The starting design was a 114-residue nanobody (VHH) with no settled place on its target, a Fido domain-containing protein from Nitrosopumilales: the modelled complex was too uncertain for any contact to be trusted. Nothing was measured at the bench; every structure was predicted, and every effect was judged by computation. Residues are numbered sequentially along each chain, not by an antibody scheme.

Target sequence: MIMSFFDGVLTPMDIIVVNRQFCEQLDEPYGLDDPEKLQEIVNEINSYNHLDDKEKAIQKACCLMAGLVFDQPFKNGNKRTSVAISLLLMRIHNYDIKGYKQEEKQKIFYELLENTMMKMEGDKTIRTDIEKFLRENITTI

Starting nanobody: QVQLVESGGGLVQAEGSLRLSCLVSGDIDSKYVLGWYRQAPGKQREFVARINSKDGTDYADSVRGRFTISKDNSKKTLYLQMGSLQPEDTAVYYCRLRGDSSYWGQGTQVTVSS

Backbone model:
Amino acid sequence: MIMSFFDGVLTPMDIIVVNRQFCEQLDEPYGLDDPEKLQEIVNEINSYNHLDDKEKAIQKACCLMAGLVFDQPFKNGNKRTSVAISLLLMRIHNYDIKGYKQEEKQKIFYELLENTMMKMEGDKTIRTDIEKFLRENITTI
Amino acid sequence: QVQLVESGGGLVQAEGSLRLSCLVSGDIDSKYVLGWYRQAPGKQREFVARINSKDGTDYADSVRGRFTISKDNSKKTLYLQMGSLQPEDTAVYYCRLRGDSSYWGQGTQVTVSS
């Protein structure tokens, strides 16, 4: 049995590496403007390690998408980074988003994230709208 | 590239008023959020107020009713009207733009004397 570090403790560096790669790919400036917020997001994600696999997939992905998209700790690439790592986290737990490869599903998903960015501080729908989307579209690998 | 320049800070007595400005230069996305944050010495930066591209506004509880955020799209300027100022409002105030990218200004000092 391969003990996957993907079930281990996520670190801010795991997210930073992905964000920097996206910035380099598009020739965009990299910057981490709020390292404390990034650490808070990572701490919350790791707090879900006690849940069953389906709930881990949903809660970790929801936390990451909400945190990166609303709070935007990076200068660039917050949305792209949130999607890439959220999908990885879900797939580590043997889950995926049904139909994600379809252009229409991606468009709906990205519109949800743009709407999240526009929400007000303390709006409970920042999390609940993302969680609802994930629960409605989650599937096993 | 986007740049944000704050101005209008200074020294004011308690119960006084002050208006901060933030000039936004460069091309920005049609969907964005502009905001004010502040940082007192030895404390973490905290949210003060925000206004999105559809003019929706939000405030921290500590300033609600005393501060008013607004923007003038033709002048590319964000404002923070601060009233009923207290010594606890003393901080460096930062302008922030959130969109596809996140940008911060350099800050302007506000000092409220008792």

The first variant combined N52G in the binder's CDR2 with R98A in CDR3. Neither Asn52 nor Arg98 had a reliable partner on the target. Together the changes were predicted to impair binding, and the starting design remained the running best. The placement stayed uncertain, so no contact explained the cost of removing these side chains.

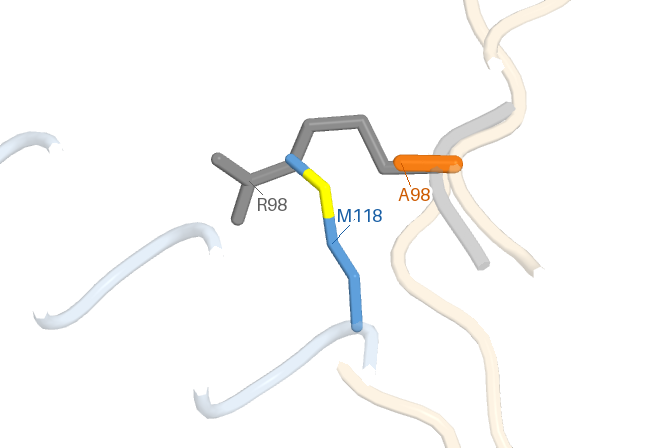
R98A is shown with target Met118, with the old side chain in gray, the new one in orange and the target in blue. In every panel, a dashed line is a polar contact in that particular model; the description keeps to bonds found in a majority of the models.

The next variant made two changes in CDR2, G56F and D58S, adding an aromatic ring and removing a negative charge at positions with no established contacts. Predicted binding was essentially unchanged. The nanobody still lacked a definite position, and neither change was kept.

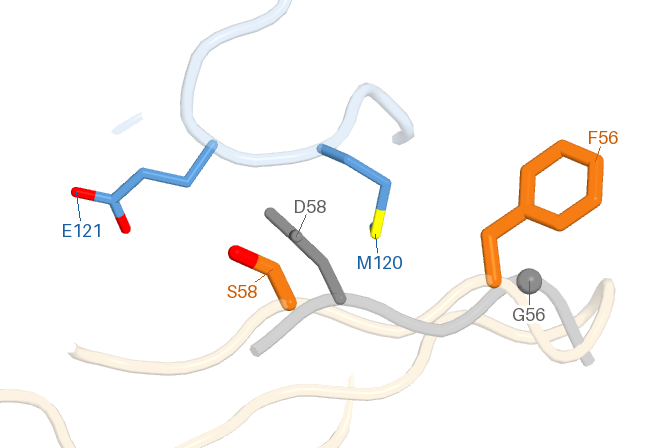
D58S and G56F are shown with target Met120 and Glu121.

D58N alone then replaced the carboxylate of binder Asp58, whose partners were unknown, with a neutral amide of similar shape. This made no appreciable difference to predicted binding. The complex remained ill defined, and the change was set aside.

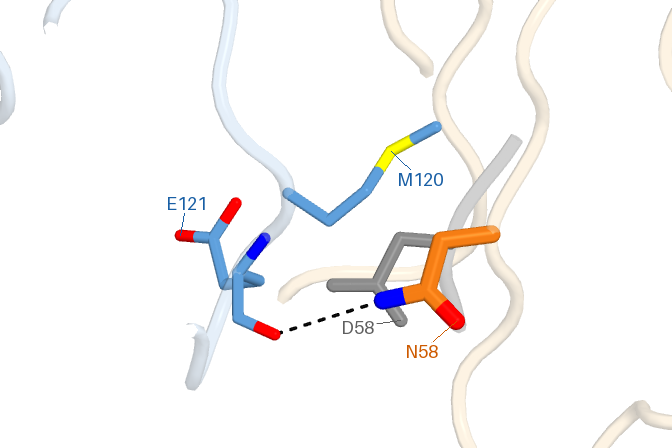
D58N is shown with target Met120 and Glu121.

In CDR1, I28V took one carbon from binder Ile28, which had no assignable contact. The prediction stayed about level with the running best. No clear binding mode emerged, and isoleucine was retained.

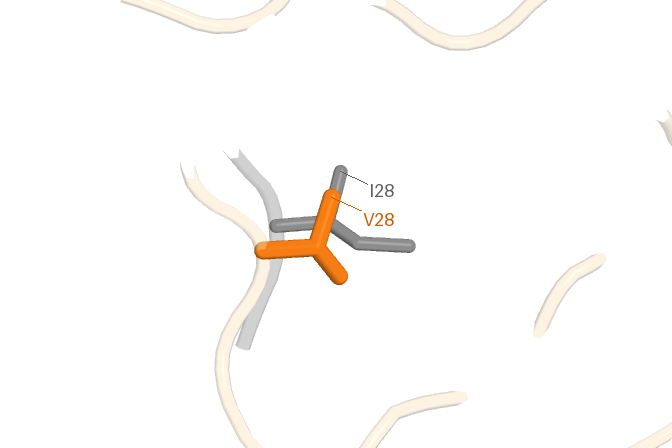
I28V is shown with no target residue close enough to be drawn.

V33I and G99Y together enlarged a hydrophobic side chain in CDR1 and put a phenol ring in CDR3. What binder Val33 and Gly99 touched could not be established. The result was a predicted loss, and both changes were dropped. Tyrosine may have crowded or stiffened the loop, although the structure was too uncertain to show this.

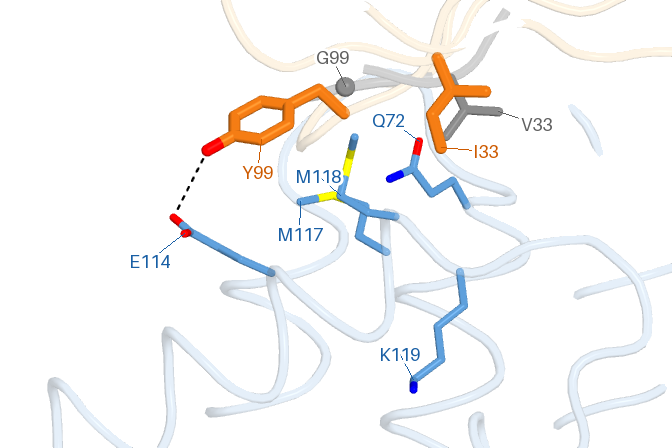
G99Y and V33I are shown with target Gln72, Glu114, Met117, Met118 and Lys119.

Another variant paired Y32L in CDR1 with T57I in CDR2, exchanging two hydroxyl-bearing residues without known partners for aliphatic ones. Binding was predicted to stay much the same. The added hydrophobicity did not settle the nanobody on the target, and the pair was not kept.

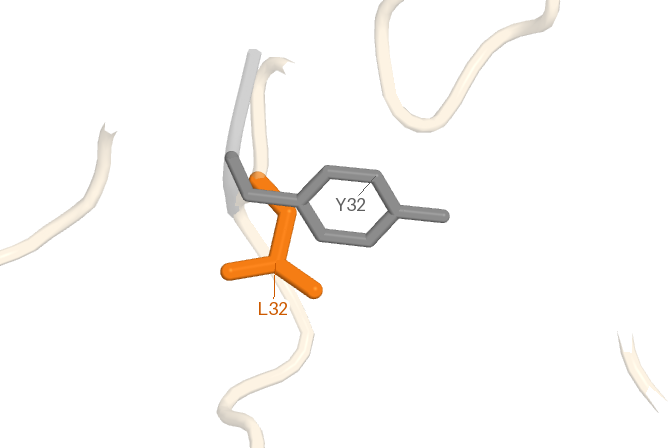
Y32L is shown without target residues, since none lies near enough.

G99Y was next combined with D58K, which reversed a charge in CDR2; again, neither original residue had dependable contacts. This variant was predicted to impair binding and was discarded. Its placement was unresolved. Both variants carrying Tyr99 had now lost ground, which cast suspicion on the tyrosine without isolating it.

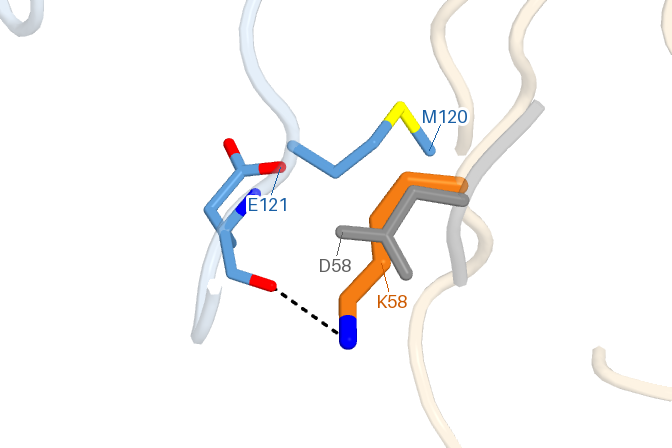
D58K is shown with target Met120 and Glu121.

V33N put a polar amide in place of binder Val33, whose role was still undefined. There was neither a clear predicted gain nor a loss. The complex remained uncertain, and the starting design was still the running best.

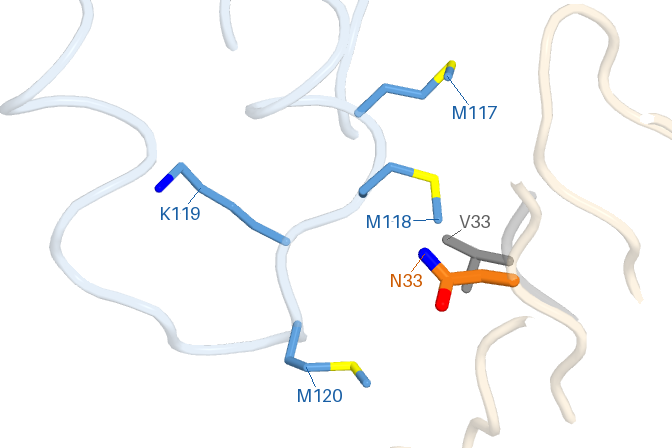
V33N is shown with target Met117, Met118, Lys119 and Met120.

The following variant joined G56S, which added a small hydroxyl side chain to CDR2, with R98Q, which removed a positive charge from CDR3. Neither Gly56 nor Arg98 had a trustworthy contact. The pair gave a predicted gain and became the running best. The nanobody now took up a credible position, with its Ser56 resting against target Met120, while its Gln98 lay against target Gln72 and hydrogen-bonded to the backbone of Phe70. Serine may have supplied packing surface that glycine lacked, and a neutral amide may have suited the site better than arginine, but the two contributions could not be separated.

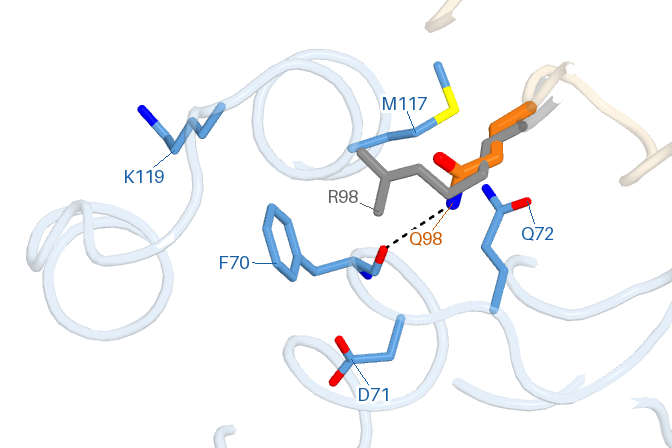
R98Q is shown with target Phe70, Asp71, Gln72, Met117 and Lys119.

On this background, T57S and Q98S shortened two binder side chains. Thr57 only grazed target Met120, whereas Gln98 engaged Phe70 and Gln72. The variant was predicted to improve binding, and both changes were carried forward. Ser57 still only brushed Met120, and Ser98 exchanged the glutamine's contacts for a hydrogen bond to Gln72. Elsewhere, binder Val33 met target Met117, and binder Lys31 moved its salt bridge from target Glu114 to Glu111. Less favorably, binder Asp29 approached the like-charged Glu114, and binder Gln44 lost a hydrogen bond to target Glu36. The smaller side chains perhaps allowed the loops to seat better, though neither could be credited alone.

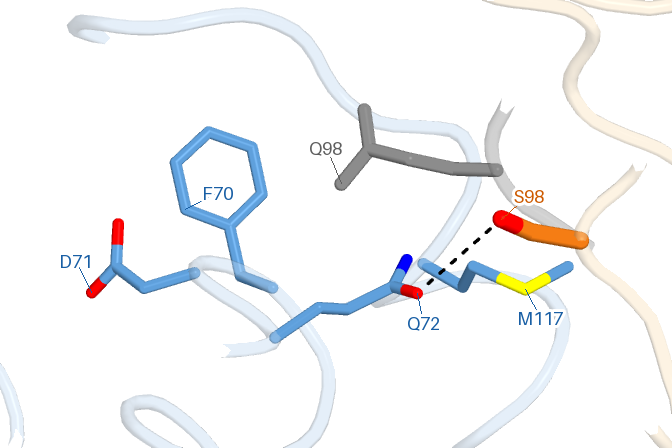
Q98S is shown with target Phe70, Asp71, Gln72 and Met117.

G99R then placed a long, charged side chain at binder Gly99, which made only glancing contact with target Met117. A large predicted loss followed, and glycine was kept. The complex no longer had a reliable arrangement. As this change stood alone and agreed with both tyrosine variants, position 99 probably lacked room for a bulky residue or needed the backbone freedom of glycine.

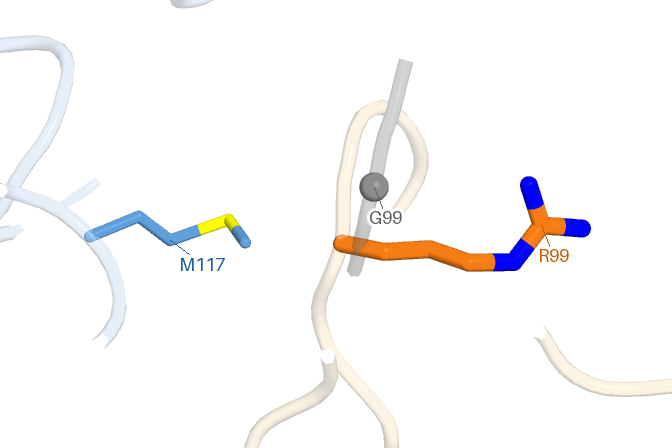
G99R is shown with target Met117.

S56Y and R96S were tested together. Binder Ser56 lay against target Met120, while Arg96 in CDR3 both packed against and hydrogen-bonded to target Gln72, and also bonded to the backbone of Phe74 and Lys75. The combination was predicted to impair binding severely and was rejected. No dependable contacts remained. Serine could hardly match the reach of arginine or its several hydrogen-bond donors, which offered a likely explanation, although crowding by Tyr56 could also have contributed.

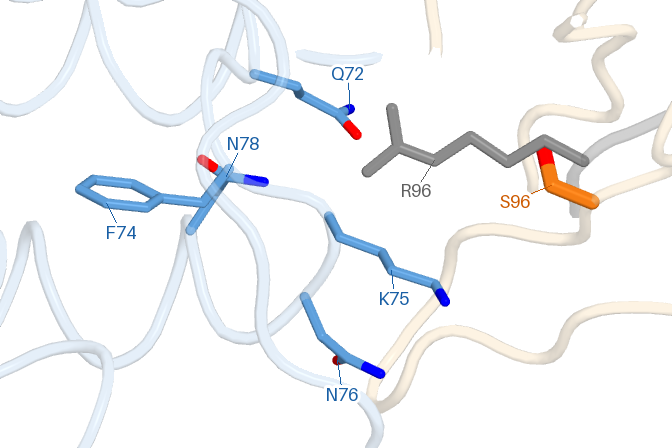
R96S is shown with target Gln72, Phe74, Lys75, Asn76 and Asn78.

The next variant restored threonine with S57T and introduced a positive charge with S98K. Binder Ser57 had been skimming target Met120, and Ser98 had been hydrogen-bonded to target Gln72. The outcome was a predicted loss, leaving the running best as it was. Thr57 made the same marginal contact, while Lys98 lay against Gln72 and bonded to the Phe70 backbone, much as glutamine had. Binder Phe47 reached target Glu121, and binder Lys31 returned to target Glu114, leaving Glu111 and Asn115. These contacts did not clearly explain the loss; one possibility was the cost of shielding the charge of Lys98 from water.

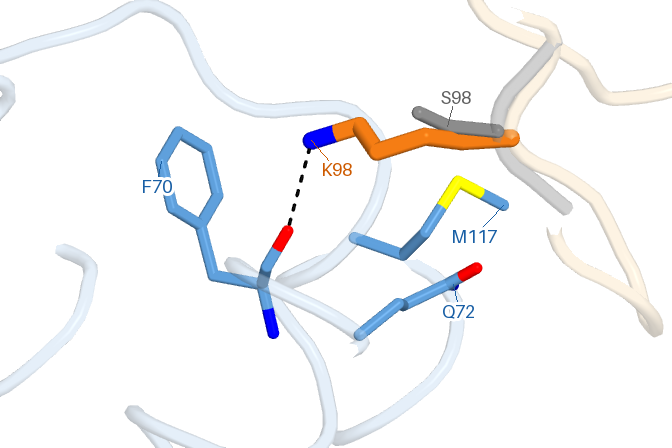
S98K is shown with target Phe70, Gln72 and Met117, with the earlier binder laid onto the variant's pose.

K31N and D58Y altered two loops at once. Binder Lys31 formed a salt bridge with target Glu111, hydrogen-bonded to Asn115 and leaned on Met118. Binder Asp58 sat against target Met120 and Glu121 and bonded to the latter's backbone. The predicted loss was large, and neither change was retained. The nanobody lost its defined position, plausibly because asparagine lacked the charge and length of lysine, because tyrosine was too bulky for the site, or both.

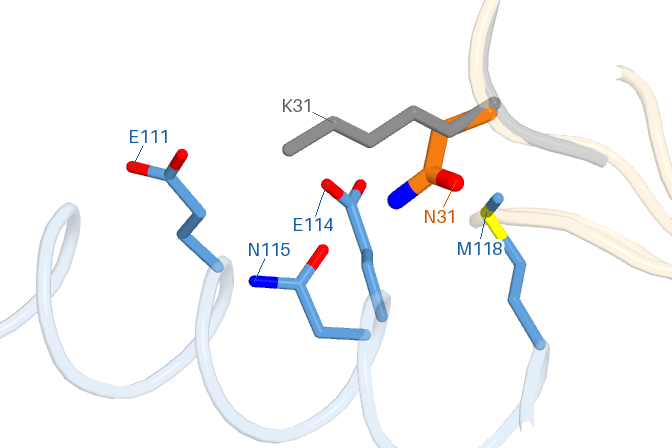
K31N is shown with target Glu111, Glu114, Asn115 and Met118, with the variant laid onto the earlier design's pose.

D58N was then revisited on the running best, where binder Asp58 contacted target Met120 and Glu121. This time it was predicted to improve binding, and it was carried forward. Asn58 preserved both the packing and the backbone hydrogen bond, so the likely benefit was removal of a negative charge beside Glu121. Binder Lys31 also shifted from target Glu111 and Asn115 to Glu114, binder Asp29 was no longer close to Glu114, and binder Gln44 regained its bond to target Glu36. The same change had been neutral in the starting design, suggesting that it mattered only once CDR2 was held against the target.

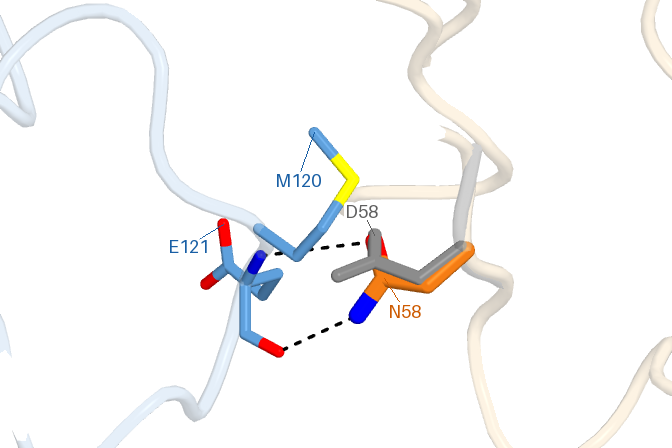
D58N is shown with target Met120 and Glu121, with the earlier binder laid onto the variant's pose.

This variant was the best overall, differing from the start by G56S, T57S, D58N and R98S. It represented a large predicted gain over the starting design, although its interface was modelled with only moderate confidence.

Final nanobody: QVQLVESGGGLVQAEGSLRLSCLVSGDIDSKYVLGWYRQAPGKQREFVARINSKDSSNYADSVRGRFTISKDNSKKTLYLQMGSLQPEDTAVYYCRLSGDSSYWGQGTQVTVSS

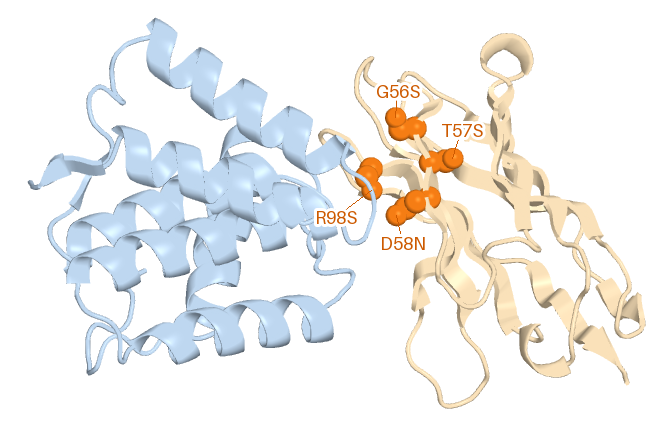
The final complex is shown with the target in pale blue, the binder in pale orange and the side chains that differ from the start as orange spheres.

Taken together, the predictions favored a binder that engaged two stretches of the target. Along Met117 to Glu121, binder Val33, Asn52 and Lys54 packed around Met118, while Asn52, Ser56 and Asn58 lay against Met120. Binder Arg50 bonded to the backbone there and paired with Glu121. Along target Phe70 to Asn76, CDR3 supplied hydrogen bonds through Arg96, Ser101 and the backbones of Gly99 and Ser102. Framework residues Gln44, Phe47 and Trp104 added contacts with target Glu36, Glu121 and Asp33, respectively.

The clearest preferences, each supported by a single change, were glycine rather than a bulky residue at binder position 99 and, once the nanobody was seated, a neutral amide rather than an acid at 58. Paired changes more tentatively favored small, uncharged polar side chains at 56, 57 and 98, and long basic ones at 31 and 96, although the particular glutamate paired with Lys31 did not track the outcome. With the same caution, the predictions argued against a positive charge at 98, aromatic rings at 56 or 58 in the seated interface, and shortening Lys31 or Arg96.